Engineer: What is the target, and where does the nanobody sit on it?

Analyst: It is an acyl carrier protein from Cyanobacteriota. The site combines largely hydrophobic helix faces with neighboring loops. All structures and outcomes here are computed predictions rather than measurements.

Engineer: The target sequence is: MQLTESQIEATIIDILKDMTQDWDLDLNEKISPETQIVEDLSFASVDIIHLIVSIEEHYKQKLGFQELVMRNGRYIDDITVNEFVEFVSAKLNGIS

The starting nanobody is: QVQLQESGGGLVQPGGSLRLSCAASGGDFGNSIMSWVRQAPGEGREWVSSIFSDYSVVFYADSVKGRFTIARDNVKNTLYLLMDSLKSDDTAVYYCAKQEDFFGGGEFEHWGQGTQVTVSS

The predicted pose of the binder on its target:
Amino acid sequence: MQLTESQIEATIIDILKDMTQDWDLDLNEKISPETQIVEDLSFASVDIIHLIVSIEEHYKQKLGFQELVMRNGRYIDDITVNEFVEFVSAKLNGIS
Amino acid sequence: QVQLQESGGGLVQPGGSLRLSCAASGGDFGNSIMSWVRQAPGEGREWVSSIFSDYSVVFYADSVKGRFTIARDNVKNTLYLLMDSLKSDDTAVYYCAKQEDFFGGGEFEHWGQGTQVTVSS
């Protein structure tokens, strides 16, 4: 499968917008590649897992997200939209 | 008040298997993130595995991936760790732990008393 990062970014941002549409976020909040999932969108762990599952259901495959959200046996404190996009692109296009 | 009680530890030979259990009472087991954490003598605590309630998503430390399996039974409020192909490096006290959030600085809020696993010939 060959998908561009722009297509993947658009998909991830659409999922994030759907997940947060009923949240009480600042009206100036704009989701962009630099958006931090925890700090800017107030995601808890359950929300990050929900995002992962939604991405995998969209693309119909497991993408090994543990590699993205854990480093050295520890969960990371935060992650950006662009980091999700780069990871998904690598996994879908065969660049592990 | 949340209480966690581990069991199932013991002495096994390298290559052997054990099943650990953690009985939970008090609080809301079904909506929690449950984890196994181990501590070898003279070392810090090492996260082993976690299981998330809502999607049956499981994560494993690289040192145990492919050999250990985490599972939960929400009817019995019990967490399990099935350990296969045990190595001497797996020798440790194993704790179950309950927490609400891992990302963004979440802390383990409740711990069991631990069960000793010893892998020795």

Numbering sequentially along each chain, with no antibody scheme, what touches what?

Analyst: The binder's CDR2 residues Phe52, Tyr55, Val57 and Phe59 cover a patch including target Ile49, His50, Val69 and Met70. Framework Trp47 also meets Met70, and the Tyr60 backbone hydrogen-bonds to target Gln66. In CDR3, Asp101, Phe102 and Phe103 gather around target Ser45.

Engineer: Does the first trial, F103Y+G104K, give the target a stronger partner?

Analyst: No, an equivalent one is predicted. Binder residue 103, now bearing a hydroxyl, trades target Val69 and Tyr75 for Val38, Ile76 and Asp77, and loses its backbone hydrogen bond to Ser45. Binder Lys104 gives up glycine's backbone bond to target Asp77. Gains and losses may cancel. The starting design remains the current lead.

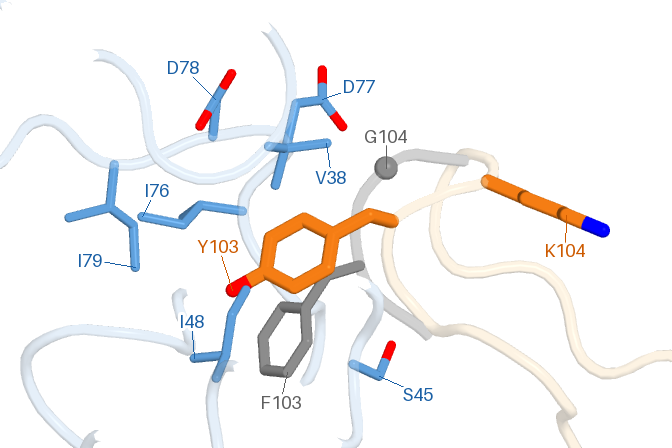
F103Y+G104K, with old side chains gray, new ones orange, and target residues including Val38, Ser45 and Asp77 blue. Throughout, dashed lines are the polar contacts of just the one model drawn; some don't hold up in repeat predictions, and the text doesn't count them.

Engineer: Is D54K+F103Y a tighter or a looser binder than the current lead?

Analyst: Tighter, by prediction, and both edits carry forward. Binder Tyr103 rests against target Val38 and Ile48, while binder Phe102 gains packing against Ser45. CDR2 residue 54 only grazes target Val46, before and after. Lysine might suit this acidic target better than aspartate, but neither edit is isolated.

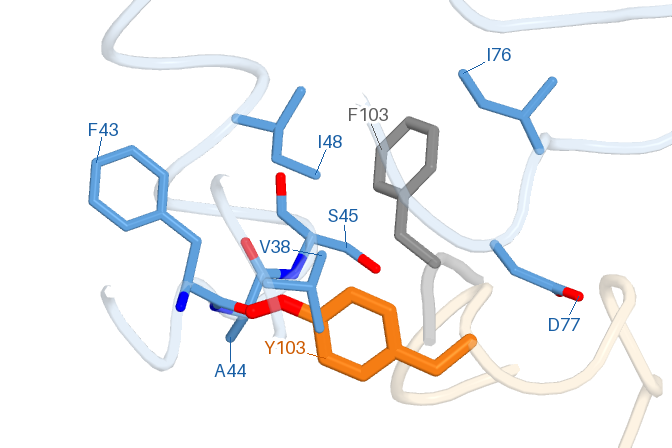
F103Y beside target Val38, Ser45 and Ile48.

Engineer: Does F52N+F59H leave affinity intact?

Analyst: No, predicted affinity drops sharply. In the current lead, both CDR2 rings touch target Ile49, and binder Phe59 also reaches Gln66, Val69, Met70 and Tyr75. The variant cannot be placed reliably, so its contacts are unknown. Smaller, polar side chains probably cover this greasy patch poorly.

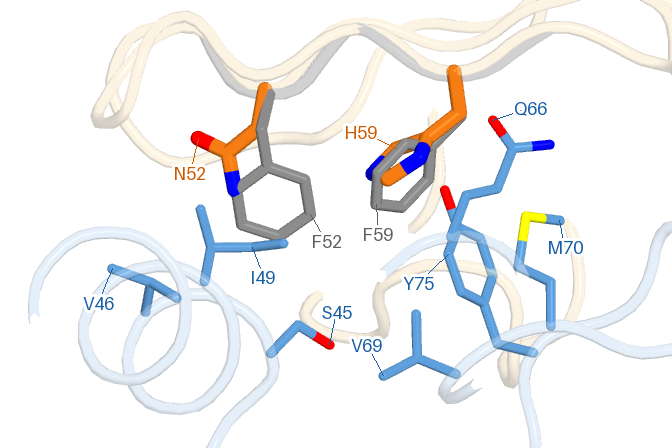
F52N+F59H laid onto the earlier pose, near target Ile49, Val69 and Met70.

Engineer: Suppose I claim that I33D+G105E beats the current lead. Do you agree?

Analyst: I disagree; it is expected to bind worse. The binder's CDR1 Ile33 brushes target Ser45, its CDR3 Gly105 brushes Asp77, and neither replacement holds a contact. Adding carboxylates near an acidic surface may cause repulsion.

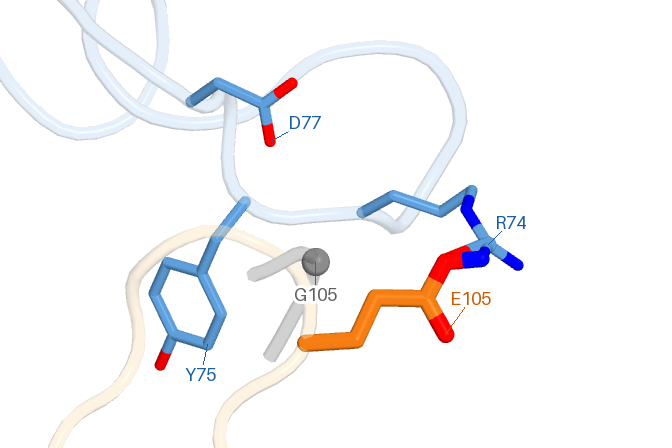
G105E with target Arg74, Tyr75 and Asp77.

Engineer: Does the nanobody bind better with Q99R+G106E+F108Y?

Analyst: No, modelled binding is about the same. These CDR3 positions have no lasting target contact in either form, which may explain the tolerance. Binder Asp101 picks up packing against target Ala44, but the edits are not kept.

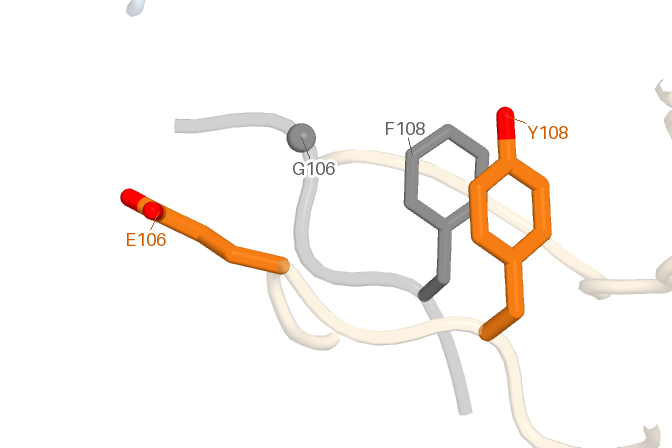
G106E+F108Y, with no target residue close enough to draw.

Engineer: Does S53V+V58T bind less or more avidly than the current lead?

Analyst: More avidly, the prediction says, so both CDR2 edits are kept. Binder residue 53 stays off the target, while residue 58, exchanging a methyl for a hydroxyl, goes from no stable contact to skimming target Gln66. So small a change does not explain the gain.

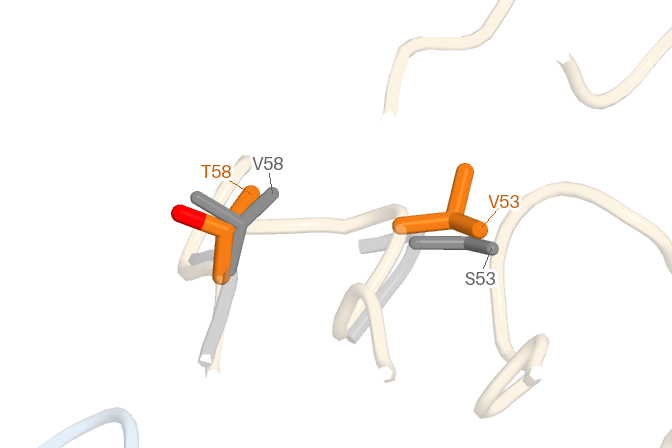
S53V+V58T, with no target residue within drawing range.

Engineer: Could you check whether Y103F+F108Y makes a stronger partner?

Analyst: It makes a weaker one, as computed. Without its hydroxyl, binder residue 103 leaves target Val38 and Ala44 and picks up Ile76, keeping Ser45, Ile48 and Asp77. Binder Tyr108 now just reaches target Gly73. Since F108Y also appears in an earlier neutral trial, Y103F is the likelier cause.

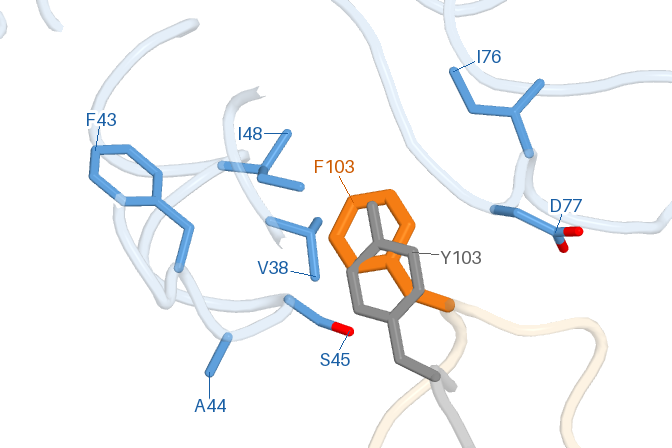
Y103F among target Val38, Ala44, Ile48 and Ile76.

Engineer: Is Y55M+D101Q+F102W tighter or looser?

Analyst: Looser, in the model. Binder Met55 loses the tyrosine's contact with target Val46, and binder Trp47 leaves Gly73. Yet CDR3 gains contacts: Gln101 still bonds to target Ser45 and adds its backbone and Ala44, Trp102 adds target Ile48, Ile49, Val69 and a bond to the Ile76 backbone, and Tyr103 bonds to the backbone of target Phe43. The contacts do not readily explain the decline; touching more need not mean fitting better.

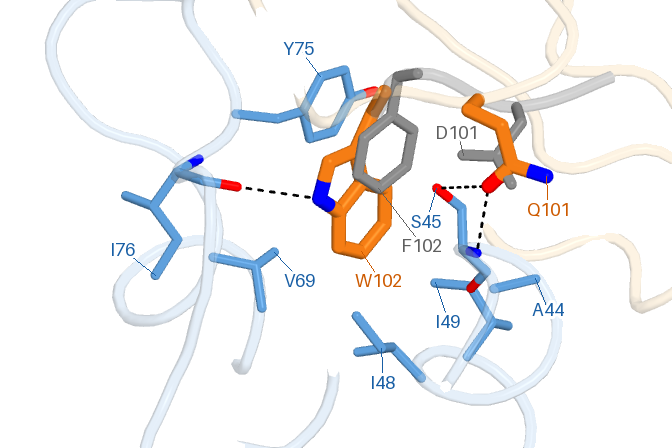
D101Q+F102W near target Ala44, Ser45, Ile49 and Ile76.

Engineer: Is affinity unchanged by G30A+Q99R+G104K?

Analyst: No, predicted affinity increases greatly, and this becomes the current lead. Neither CDR1 position 30 nor CDR3 positions 99 and 104 hold a target contact, before or after. Elsewhere, binder Trp47 gains target Asn72 and binder Phe52 gains Ser45 and Val46, while binder Phe59 loses Tyr75. Replacing glycines may stiffen the loops, and positive charge may complement the acidic target, but these are inferences, and no single edit earns the credit.

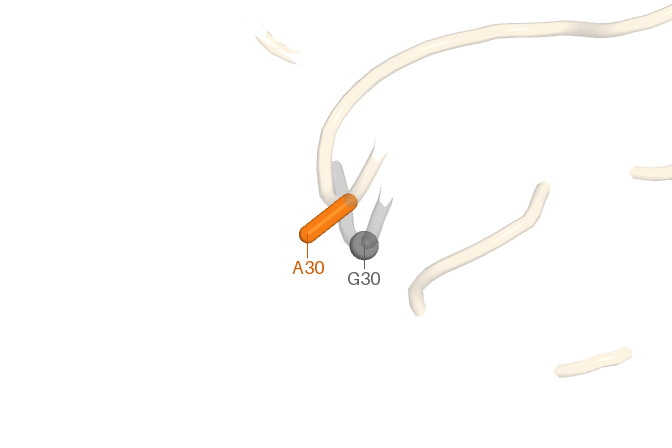
G30A, with no target residue near enough to show.

Engineer: Agree or disagree: Y55F+D101G is a better binder than the current lead?

Analyst: Disagree; its computed binding is far worse, with no dependable pose. In the current lead, binder Tyr55 hydrogen-bonds to target His50, and binder Asp101 to both the side chain and backbone of Ser45. Removing the hydroxyl and carboxylate plausibly costs these polar anchors.

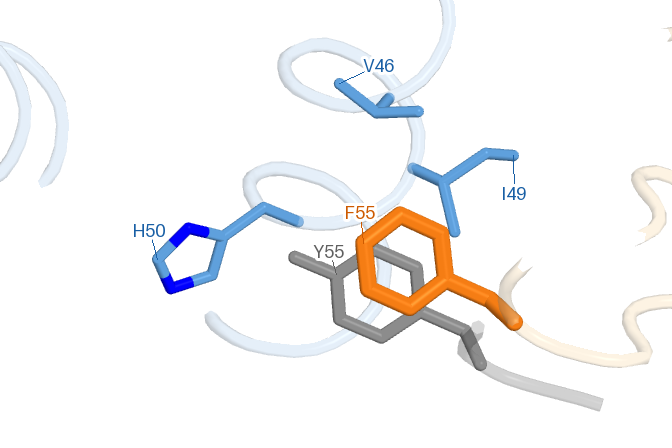
Y55F beside target Val46, Ile49 and His50.

Engineer: Does binding improve with F52W+F102S?

Analyst: No, it is predicted to be much worse. Binder Phe52 fits against target Ser45, Val46, Ile49 and Tyr75, and binder Phe102 against Ser45, Met70 and Tyr75. The variant's placement is uncertain, but tryptophan may crowd the first spot while serine leaves the second underfilled.

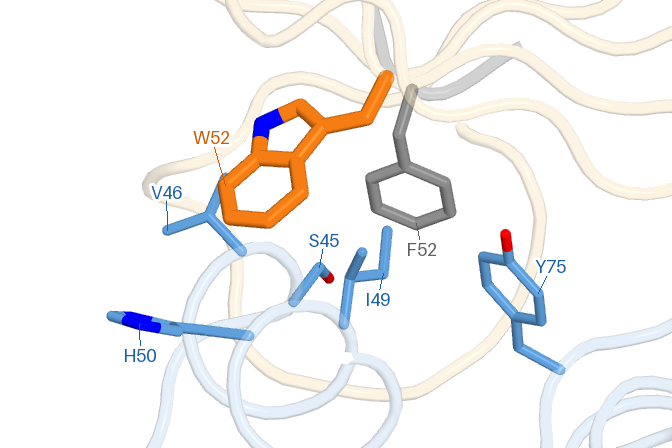
F52W with target Ser45, Val46, Ile49 and Tyr75.

Engineer: Would F52N+Y103D bind less or more avidly?

Analyst: Far less avidly, by prediction, and no trustworthy pose emerges. Besides losing Phe52, the binder loses Tyr103, which now lies against target Val38, Ala44, Ser45, Ile48 and Tyr75 and hydrogen-bonds to the Ile76 backbone. Aspartate is probably too short to span that site and costly to bury there.

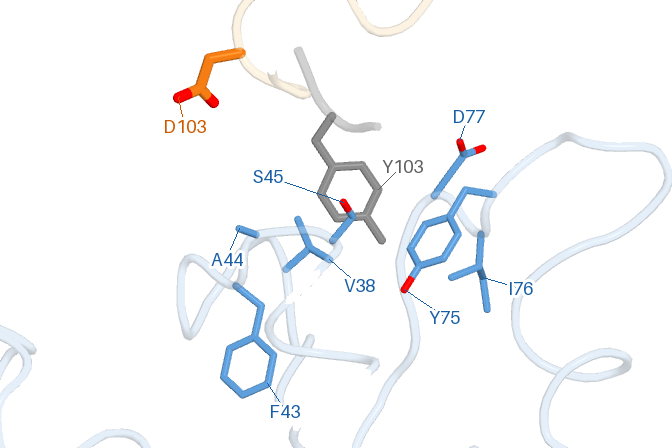
Y103D laid onto the earlier pose, near target Val38, Ile76 and Asp77.

Engineer: Does F59N+F102A+Y103R offer the target a stronger partner?

Analyst: No, a far weaker one is expected. The binder gives up rings that together cover target Ile48, Ile49, Val69, Met70 and Tyr75, and no new contacts can be assigned with confidence. An amide, a methyl and a flexible cation are unlikely to replace that nonpolar surface.

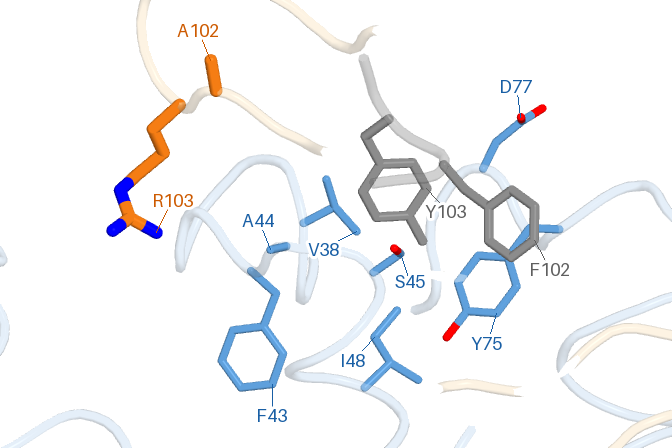
F102A+Y103R superimposed on the earlier pose, with target Ser45, Ile48 and Tyr75.

Engineer: Relative to the current lead, is R99Q+Y103F+K104P tighter or looser?

Analyst: Much looser, as modelled. Binder Phe103 retains only target Ala44 and has no bond to Ile76. Binder Pro104 newly touches Asp77, and residue 99 remains out of contact. The recent gains at binder Trp47 and Phe52 disappear too. The missing hydroxyl, reduced positive charge and proline's constrained backbone could each contribute.

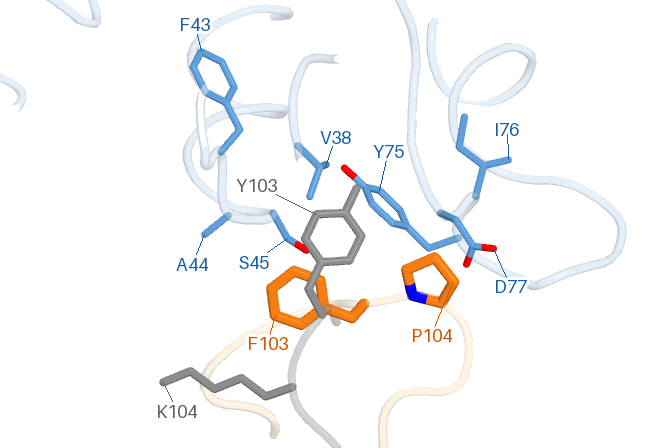
Y103F+K104P near target Ala44, Ile76 and Asp77.

Engineer: Does F52H+F59Y+D101E preserve affinity?

Analyst: No, computed affinity falls steeply, and the pose is unresolved. The edits look conservative, but they add polarity to both binder rings touching target Ile49 and lengthen the carboxylate side chain that bonds to target Ser45. Either could upset a close fit.

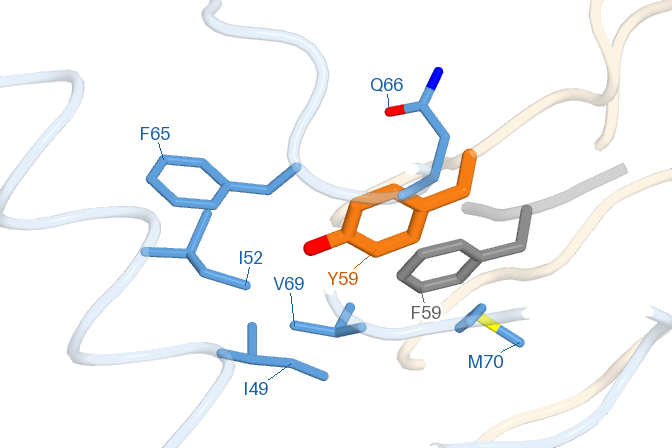
F59Y among target Ile49, Gln66, Val69 and Met70.

Engineer: Would you agree that D101W+Y103K binds better than the current lead?

Analyst: I would not; predicted binding is far worse, without a credible pose. At binder position 101, a bulky ring replaces the small hydrogen-bond acceptor facing target Ser45. At 103, lysine probably cannot reproduce tyrosine's flat packing against target Val38, Ile48 and Tyr75.

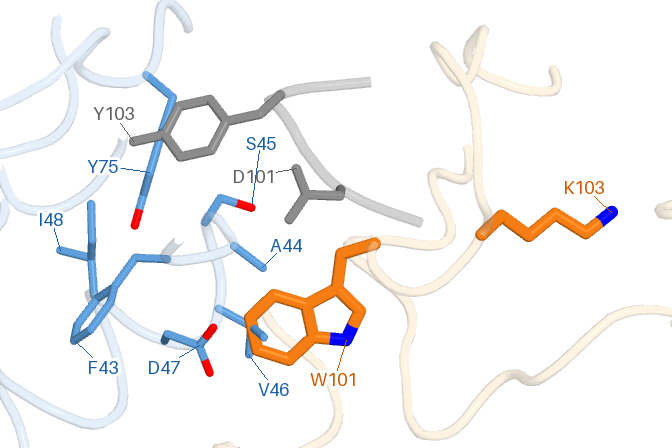
D101W+Y103K laid onto the earlier pose, beside target Ala44, Ser45 and Ile48.

Engineer: Is the target bound better with I33T+F59V+Y103N?

Analyst: No, far worse in the prediction, which settles on no clear arrangement. Binder Ile33 only grazes target Ser45, so the lost rings seem more important. Binder Val59 stays hydrophobic but may not stretch from target Ile49 to Met70, and binder Asn103 lacks tyrosine's reach toward Ile76.

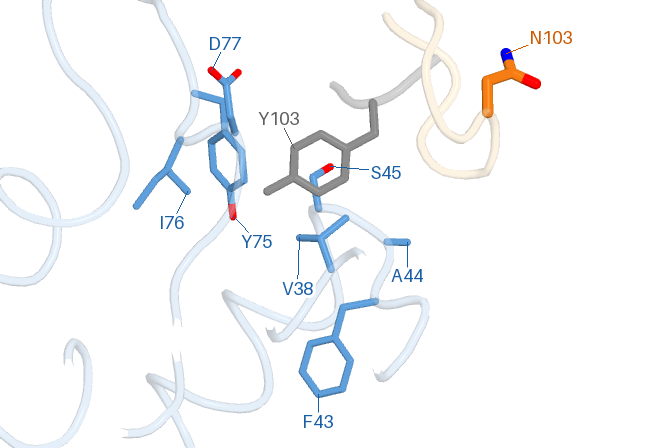
Y103N superimposed on the earlier pose, with target Val38, Tyr75 and Ile76.

Engineer: Can you tell me whether S56G+Y103F+G106E binds less or more avidly?

Analyst: Much less avidly, according to the model. Binder positions 56, in CDR2, and 106 stay off the target. Binder Phe103 still packs broadly, including against target Ile76 and Asp77, but loses Ala44, Tyr75 and the Ile76 hydrogen bond. Binder Trp47, Phe52 and Phe102 also lose target Asn72, Ser45 and Met70, respectively. The hydroxyl may help seat CDR3, though added flexibility or negative charge could also matter.

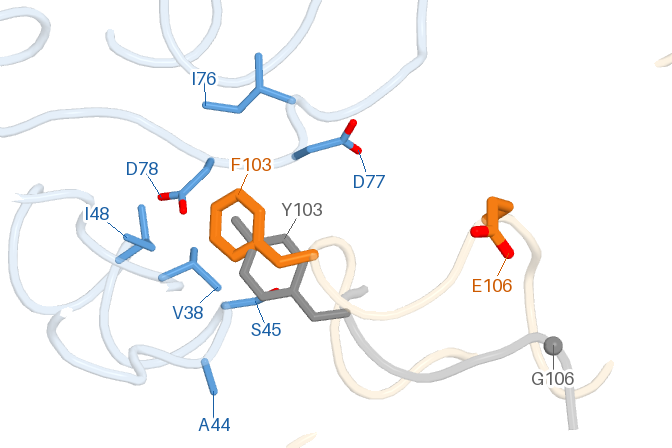
Y103F+G106E with target Val38, Ile48, Ile76 and Asp77.

Engineer: Which design is best overall?

Analyst: The one carrying G30A+S53V+D54K+V58T+Q99R+F103Y+G104K. It is predicted to bind far better than the start, with a confidently modelled interface. Its sequence is: QVQLQESGGGLVQPGGSLRLSCAASGGDFANSIMSWVRQAPGEGREWVSSIFVKYSVTFYADSVKGRFTIARDNVKNTLYLLMDSLKSDDTAVYYCAKREDFYKGGEFEHWGQGTQVTVSS

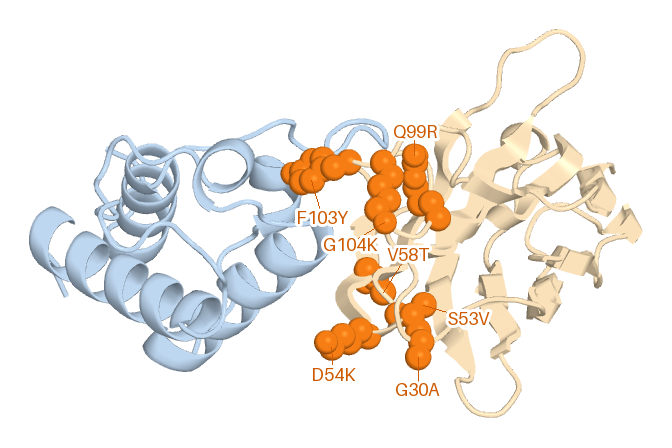
The whole final complex, with the target pale blue, the binder pale orange and side chains differing from the start as orange spheres.

Engineer: What does this target want from a binder?

Analyst: The predictions favor aromatic cover with a few well-placed hydrogen bonds, although every trial combines edits, so individual preferences are inferred. In CDR2, they favor phenylalanines at 52 and 59 around target Ile49, and Tyr55 bonding to target His50. Binder Trp47, Val57 and the Tyr60 backbone add contacts, but are never varied.

In CDR3, they favor a short acceptor, Asp101, at target Ser45, Phe102 against target Met70 and Tyr75, and Tyr103 packing by target Val38 and Ile48 while bonding to the Ile76 backbone. Every return to phenylalanine at 103 accompanies weaker predicted binding, though tyrosine's first appearance is neutral.

Outside the contacts, added positive charge accompanies some predicted gains without guaranteeing one. The changes to avoid are small or charged replacements for the central rings, extra polarity at binder positions 52 and 59, tryptophan at 52, 101 or 102, and probably extra negative charge near this already acidic target.